# Substitutions in a nanobody against a Flavobacterium nucleotidyltransferase family protein

The target was a nucleotidyltransferase family protein from an unclassified Flavobacterium.

Target sequence: MSSFGLSSNYITKINSVFHQYFNIDEVIIFGSRAKGNYRDNSDIDLAIKGKLIDLSTLQQIENKLEELYIPNFIDLIIFDKIENPHLVNHINRVGKQFYKKGKSY

Starting nanobody, numbered sequentially along the chain: QVQLVESGGGLVQPGGSLRLSCVASGFAVNSHYMNWFRQAPGKEREFVAGVIWRYGVFYYADSVKGRFTVSRDDAKNTVYLQMNSLKPEDTGVYYCKRRLSDSGFPLWGQGTQVTVSS

Here is the predicted structure of the unmutated complex.
């Protein structure tokens, strides 16, 4: 039982991608890994917070994450583009910090 | 074995419509992030649409927003791309993609050709 049921190596690899993007302020993990009821193969559900995060940036991040060869499915959501306010509230209430700009990982 | 197979491409006049199908084998489409991409001759693949069904999150490229719609049929394990008001700029090979594969590589279909020409 480590951070969200993920090896520190996987967490470091994923965060190295986010670190490349100056306008990403924070990434929040939610879903089963934030709640603690995950399985080893559970998805990694991530919400990206930052300034002017657009679809082009999302696609670049997705391509870089695919190159890490992490077998878990990684769901990326741009927090500011979520249309359902109940999903936003859910992420704010149960989400946990996965990445913070300026923090060492 | 897991795979994605696209179909439904063809030749269509500007203003016409096509519906592309992406049939998945070896996994359920409704539990994954599914994308559509396209590639025109001499250009890089570009994002068209993406969906995370579990959260009801849909993304469309600005160039197709309002004209293209993603849907699914769970009984057929199939993702659809409905393309309306087609333009010559929509010409290209359309690929269905699942983000993560069991081998750690993205899973791509082989593509289906869409040609919009008078």
């Amino acid at each position: 039982m480590s951070s969200f049921g993920l090896s520190s190596n996987y967490i470091t690899k994923i965060n190295s991608v986010f670190h490349q993007y100056f306008n990403i302020d924070e990434v929040i993990i939610f879903g089963s890994r934030a709640k603690g009821n995950y399985r080893d193969n559970s998805d990694i559900d991530l919400a990206i917070k930052g300034k002017l995060i657009d679809l082009s940036t999302l696609q670049q991040i997705e391509n870089k994450l695919e190159e890490l060869y992490i077998p878990n499915f990684i769901d990326l959501i741009i927090f500011d583009k979520i249309e359902n306010p109940h999903l936003v509230n859910h992420i704010n209430r149960v989400g946990k910090q996965f990445y913070k700009k300026g923090k060492s990982y | 074995q897991v795979q994605l197979v696209e179909s439904g491409g063809g030749l269509v006049q500007p203003g016409g419509s096509l519906r592309l199908s992406c049939v998945a084998s070896g996994f359920a489409v409704n539990s994954h992030y599914m994308n559509w991409f396209r590639q025109a001759p001499g250009k890089e693949r570009e994002f068209v649409a993406g969906v995370i069904w579990r959260y009801g999150v849909f993304y469309y490229a600005d160039s197709v927003k309002g004209r293209f719609t993603v849907s699914r049929d769970d009984a057929k394990n199939t993702v659809y791309l409905q393309m309306n008001s087609l333009k010559p700029e929509d010409t290209g090979v359309y690929y269905c993609k699942r983000r993560l594969s069991d081998s750690g590589f993205p899973l791509w279909g082989q593509g289906t050709q869409v040609t919009v020409s008078s």

None of these binders was made or tested; both the structures and the binding effects are predictions.

Round 1. When the binder carried Y55F, its predicted affinity held about steady. In CDR2, Y55 had rested against target F30, D45 and L87 and hydrogen-bonded to D45. Phenylalanine gave up that bond but kept all three neighbours and added target D75, suggesting that the ring mattered more than the hydroxyl. The starting nanobody remained the working design.

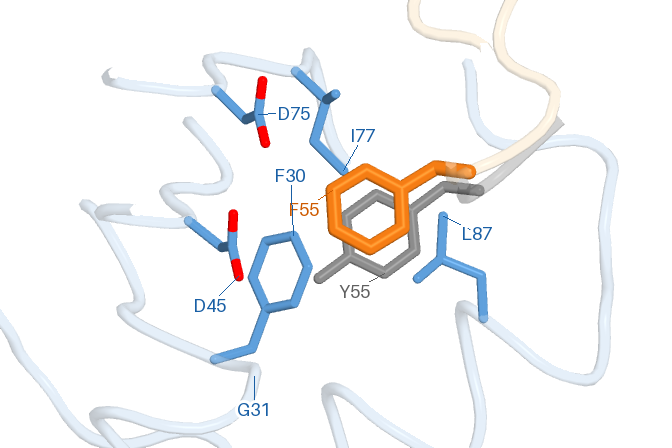
Y55F, with the old side chain gray, the new one orange, and target residues including F30, D45 and L87 blue. Each close-up shows one of several predicted models, with close polar atoms joined by dashes; some don't hold up in repeat predictions, and the text doesn't count them.

Round 2. Next came V57P, which worsened predicted binding. The CDR2 valine had lain against target I77, whereas the variant could not be placed reliably on the target. Proline restricts the backbone and lacks an amide hydrogen, so it may have distorted this stretch of CDR2.

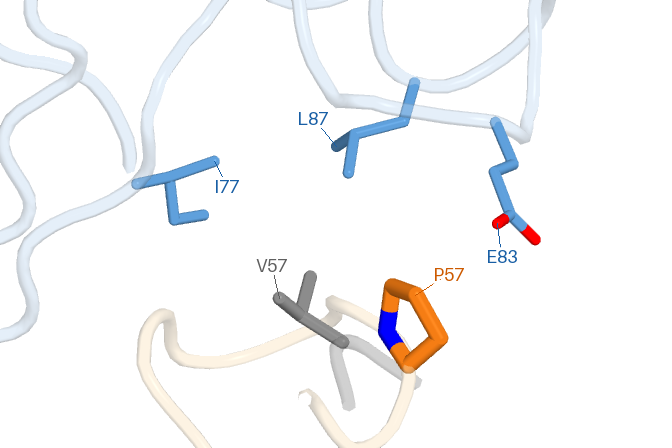
V57P, laid onto the earlier design's pose, with target I77, E83 and L87.

Round 3. For the R54L variant, computed affinity stayed about the same. R54 of CDR2 had formed salt bridges with target D43, D45 and D75. Leucine found no lasting partner, and binder R99 also lost its bridge to target E66. The charge pairs perhaps barely repaid the cost of shedding water. The working design kept its arginine.

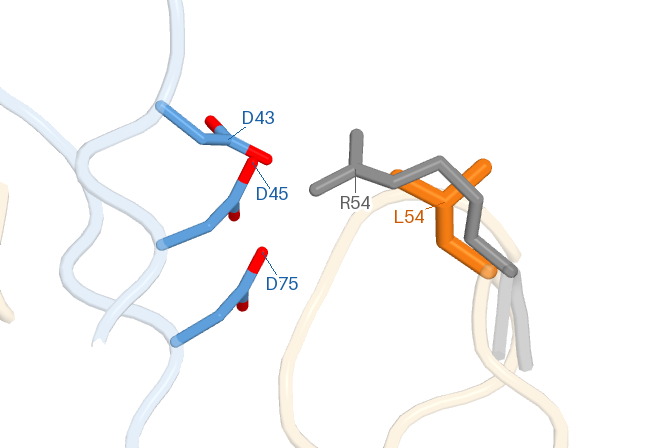
R54L with target D43, D45 and D75.

Round 4. The Y55V variant was predicted to be a weaker binder than the working design. Its position on the target was uncertain, but short, branched valine probably could not span target F30, D45 and L87 as tyrosine and phenylalanine had.

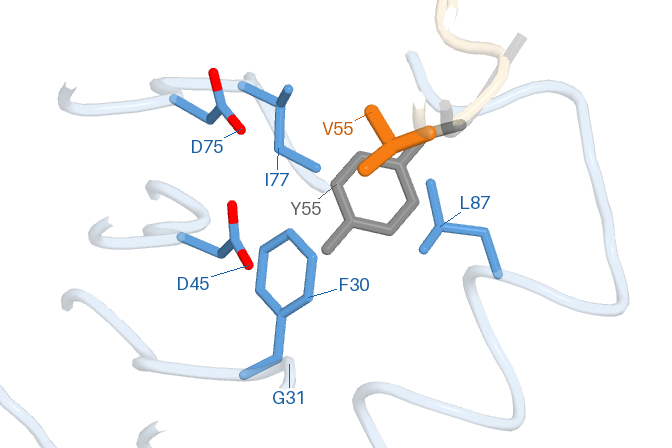
Y55V with target F30, D45, D75 and L87.

Round 5. When the binder carried Y33D/I52V, its predicted affinity rose sharply, and this became the working design. Y33 of CDR1 had touched target E62 and F73 and hydrogen-bonded to E62; aspartate gave up these contacts and sat near the like charge of target D75. In CDR2, V52 kept isoleucine's contact with D75 and added target I77. Binder R99 left target E66 and bonded to the backbone of target L76, while binder L100 gained contact with E62. The smaller side chains may have let CDR3 settle differently, although neither substitution could be credited alone.

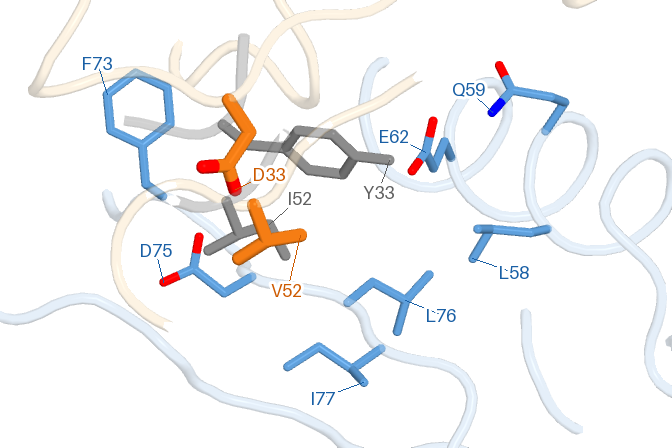
Y33D/I52V with target E62, F73, D75, L76 and I77.

Round 6. Then came L100V, which lowered modelled affinity. The CDR3 leucine had pressed against target E62 and I74, with its backbone hydrogen-bonded to target E66. Valine touched only E66, and binder R99 moved its hydrogen bond from the backbone of target L76 to that of I74. Leucine's longer reach apparently helped seat the loop.

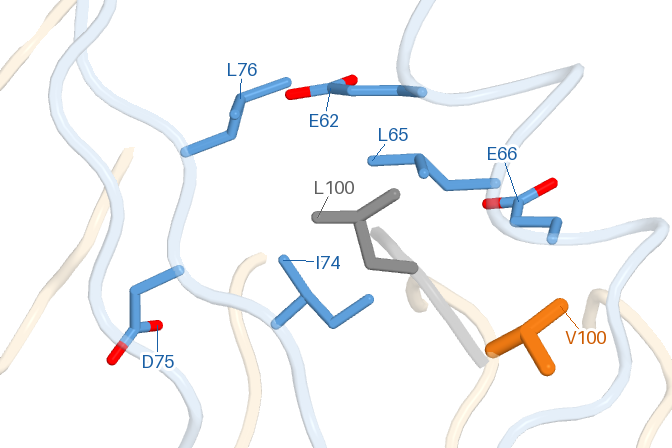
L100V with target E62, E66, I74 and L76.

Round 7. For the L100R/P106K variant, predicted affinity declined steeply. In CDR3, L100 had engaged target E62, E66 and I74, while P106 had only grazed E66. No dependable bound arrangement emerged for the variant. Added positive charge might seem suited to those glutamates, but losing leucine's nonpolar surface or proline's rigidity may have outweighed any attraction.

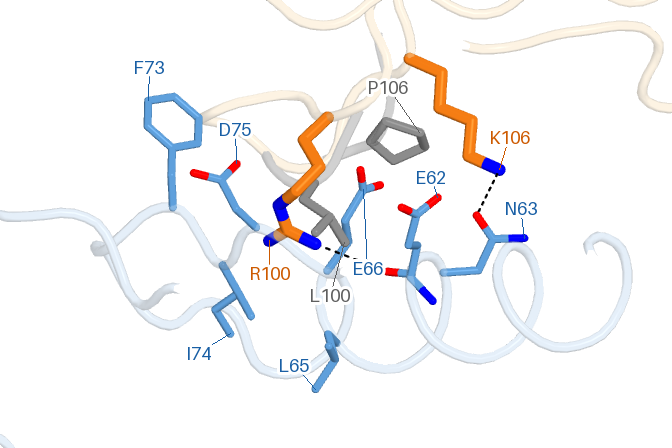
L100R/P106K with target E62, L65, E66 and I74.

Round 8. The R98W/S101P variant was a weaker predicted binder than the working design. Both original CDR3 residues had brushed target E66, and S101 also target F73. Tryptophan made no persistent contact, and proline only skimmed F73. Binder R99 traded its bond to target L76 for contacts with E66 and F73, while binder V52 and L100 lost target D75 and E62, respectively. This partial reversal of the round 5 rearrangement may explain the decline.

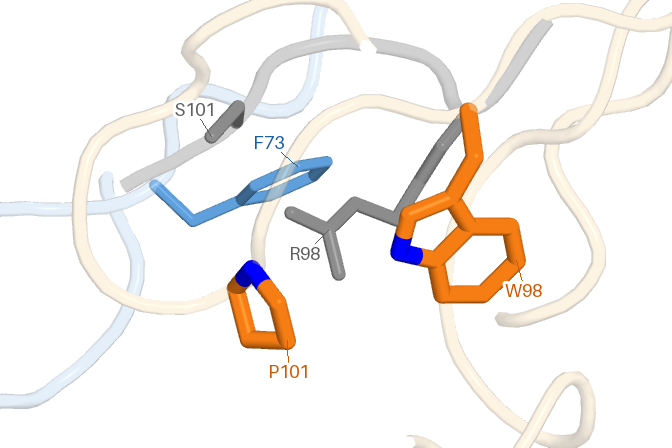
R98W/S101P with target F73, the old binder laid onto the new pose.

Round 9. When the binder carried Y55L, its expected affinity fell. Leucine kept target F30 and L87 and reached I77, but lost tyrosine's contacts with target D45 and D75, including the hydrogen bond to D45. Since phenylalanine had been tolerated without that bond, the site seemed to prefer a flat aromatic ring over hydrophobicity alone.

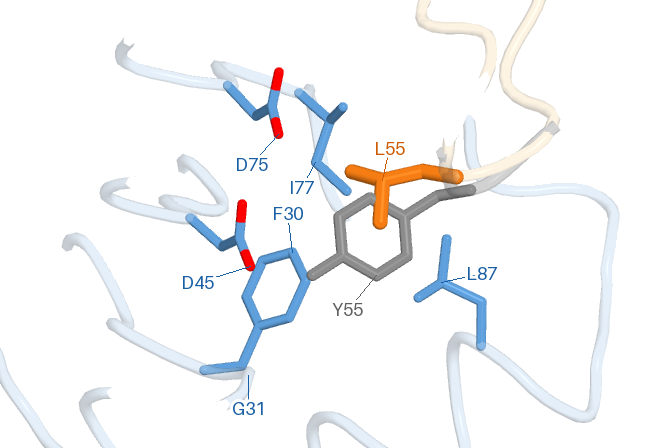
Y55L with target F30, D45, I77 and L87.

Round 10. Next was Y55I/G104D, which greatly worsened predicted binding and left the complex without a trustworthy geometry. Isoleucine removed the ring beside target F30 and L87, while aspartate put a negative charge where the CDR3 glycine had lightly touched target E66. Either could have hurt, and their effects were not separated.

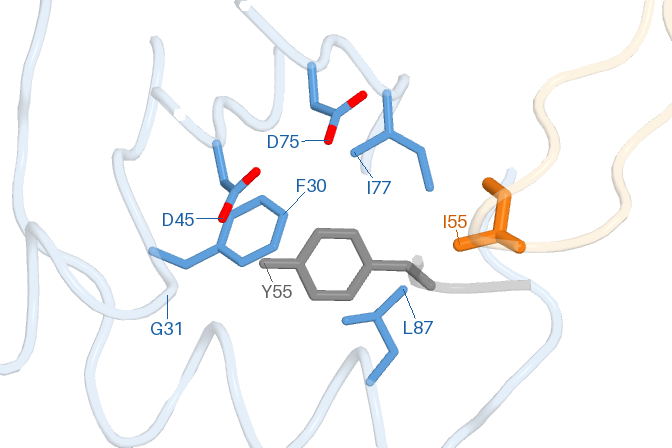
Y55I with target F30, D45, D75 and L87.

Round 11. For the D102P variant, computed affinity improved greatly, making it the working design. The CDR3 aspartate had met only target P71, whereas proline lay along P71, N72 and F73. Binder R98 also gained contact with F73, and binder S103 formed a hydrogen bond with target I70, backbone to backbone. Proline plausibly supplied a compact nonpolar surface while holding CDR3 in a shape that matched this target loop.

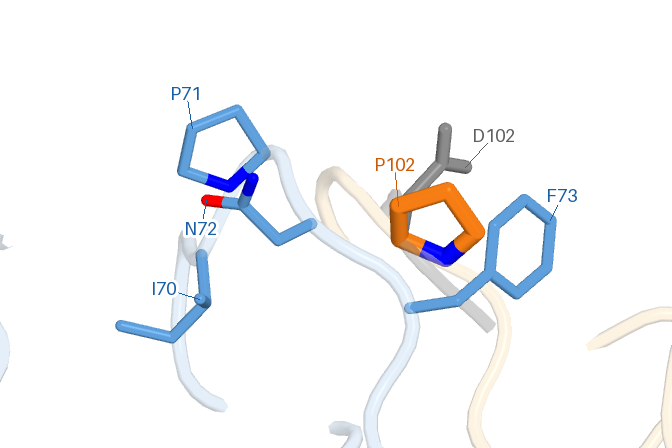
D102P with target I70, P71, N72 and F73.

Round 12. The Y55D/R98F variant was predicted to bind far more weakly than the working design. Binder Y55 had contacted target F30, D45 and L87, and binder R98 target F73; the new contacts could not be established. Replacing a ring with a carboxylate beside D45 was probably unfavorable, though R98F may have contributed too.

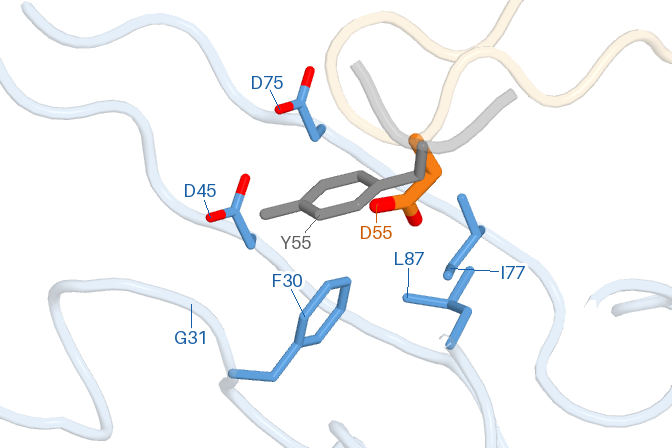
Y55D, laid onto the earlier design's pose, with target F30, D45, D75 and L87.

Round 13. When the binder carried Y59W/S101F, its modelled affinity fell sharply. In CDR2, tryptophan retained target L55 and L58 and gained I77, but lost K81 and tyrosine's hydrogen bond to the target I78 backbone. In CDR3, F101 touched target E66 without the backbone bond S101 had made. Binder V52, R98 and L100 also lost target I77, F73 and L65, respectively, suggesting that added bulk at one or both sites disturbed the wider fit.

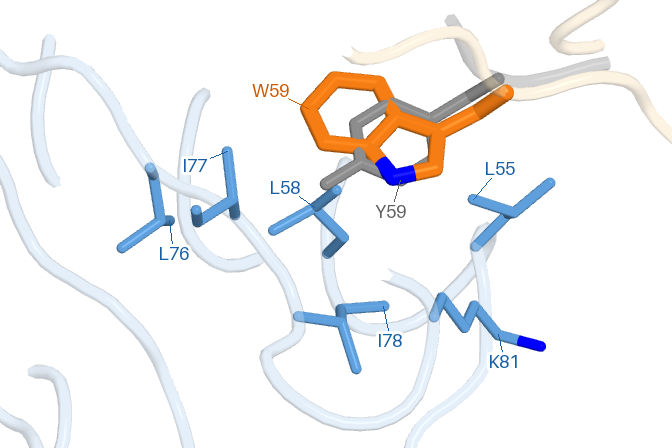
Y59W with target L55, L58, I77, I78 and K81.

Round 14. Then came R99G, which severely weakened predicted binding. The CDR3 arginine had lain against target E62, formed a salt bridge with it and hydrogen-bonded to the target L76 backbone. Glycine merely grazed target E66. Hydrogen bonds from binder N35 to E62 and binder L100 to E66 disappeared, as did the contact of binder V52 with target D75. Arginine thus appeared to organize its neighbours as well as hold the target.

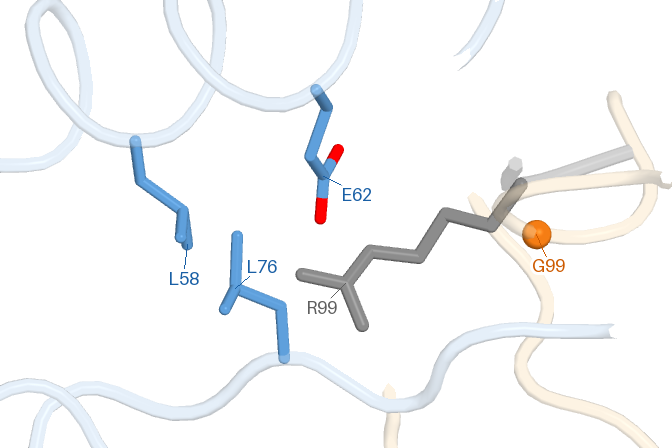
R99G with target L58, E62 and L76.

Round 15. For the S101D variant, predicted affinity declined. Aspartate preserved serine's backbone hydrogen bond to target E66 but brought a like charge close to it. Repulsion may have shifted CDR3, since binder R98 lost target F73 and binder S103 lost its bond to target I70, both gains of round 11.

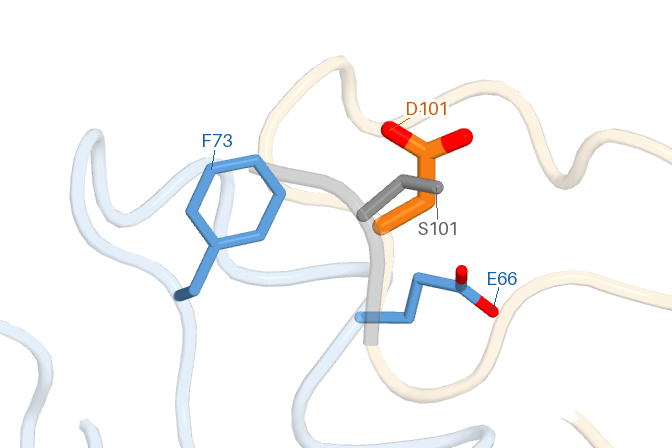
S101D with target E66 and F73.

Round 16. The H32Y/Y55F variant was a much weaker predicted binder than the working design. In CDR1, tyrosine met target F73 as histidine had, while binder F55 again lost the hydrogen bond to target D45 and added contact with D75. Binder R98 lost F73, and binder S101 its bond to target E66. The larger Y32 may have displaced R98, but Y55F had been neutral only in the starting nanobody, so the cause remained unresolved.

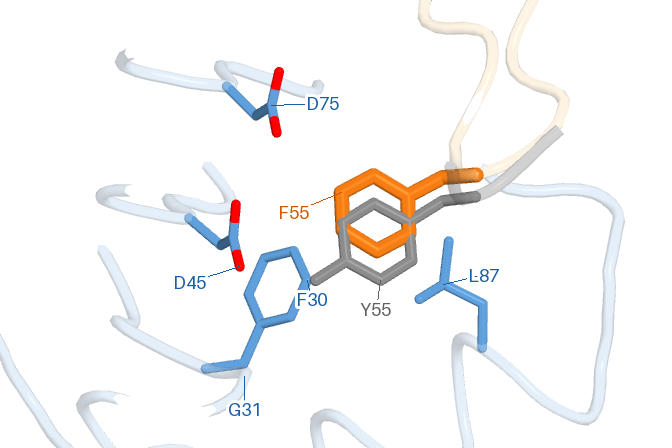
Y55F with target F30, D45, D75 and L87.

The best design overall was that of round 11, carrying Y33D/I52V/D102P. It had a confidently modelled interface and was predicted to bind far better than the starting nanobody.

Final sequence: QVQLVESGGGLVQPGGSLRLSCVASGFAVNSHDMNWFRQAPGKEREFVAGVVWRYGVFYYADSVKGRFTVSRDDAKNTVYLQMNSLKPEDTGVYYCKRRLSPSGFPLWGQGTQVTVSS

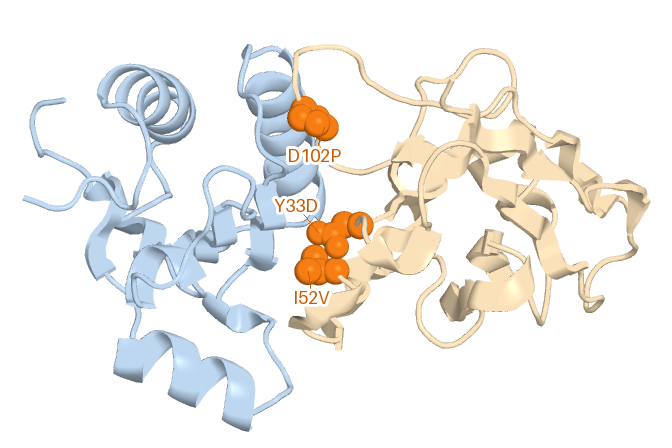
The final complex, with the target pale blue, the binder pale orange and the Y33D/I52V/D102P side chains as orange spheres.

Against this target, the predictions favored a CDR3 fitted to both the acidic helix and the adjoining loop: arginine at binder position 99 for target E62 and the L76 backbone, leucine at 100 for target E62, L65 and I74, and proline at 102 for target P71 to F73. They also favored an aromatic ring at binder position 55, beside target F30 and L87, and the smaller binder residues D33 and V52 as a pair. Binder V57 and Y59 covered target I77, L55 and L58, whereas the salt bridges of binder R54 appeared dispensable in the starting design.

The predictions disfavored aliphatic replacements at binder position 55, proline at 57, glycine at 99, valine at 100, and a negative charge at 101 beside target E66. Larger aromatics at 32, 59, 98 and 101, and positive charges at 100 and 106, fared poorly too, but were examined only in paired substitutions.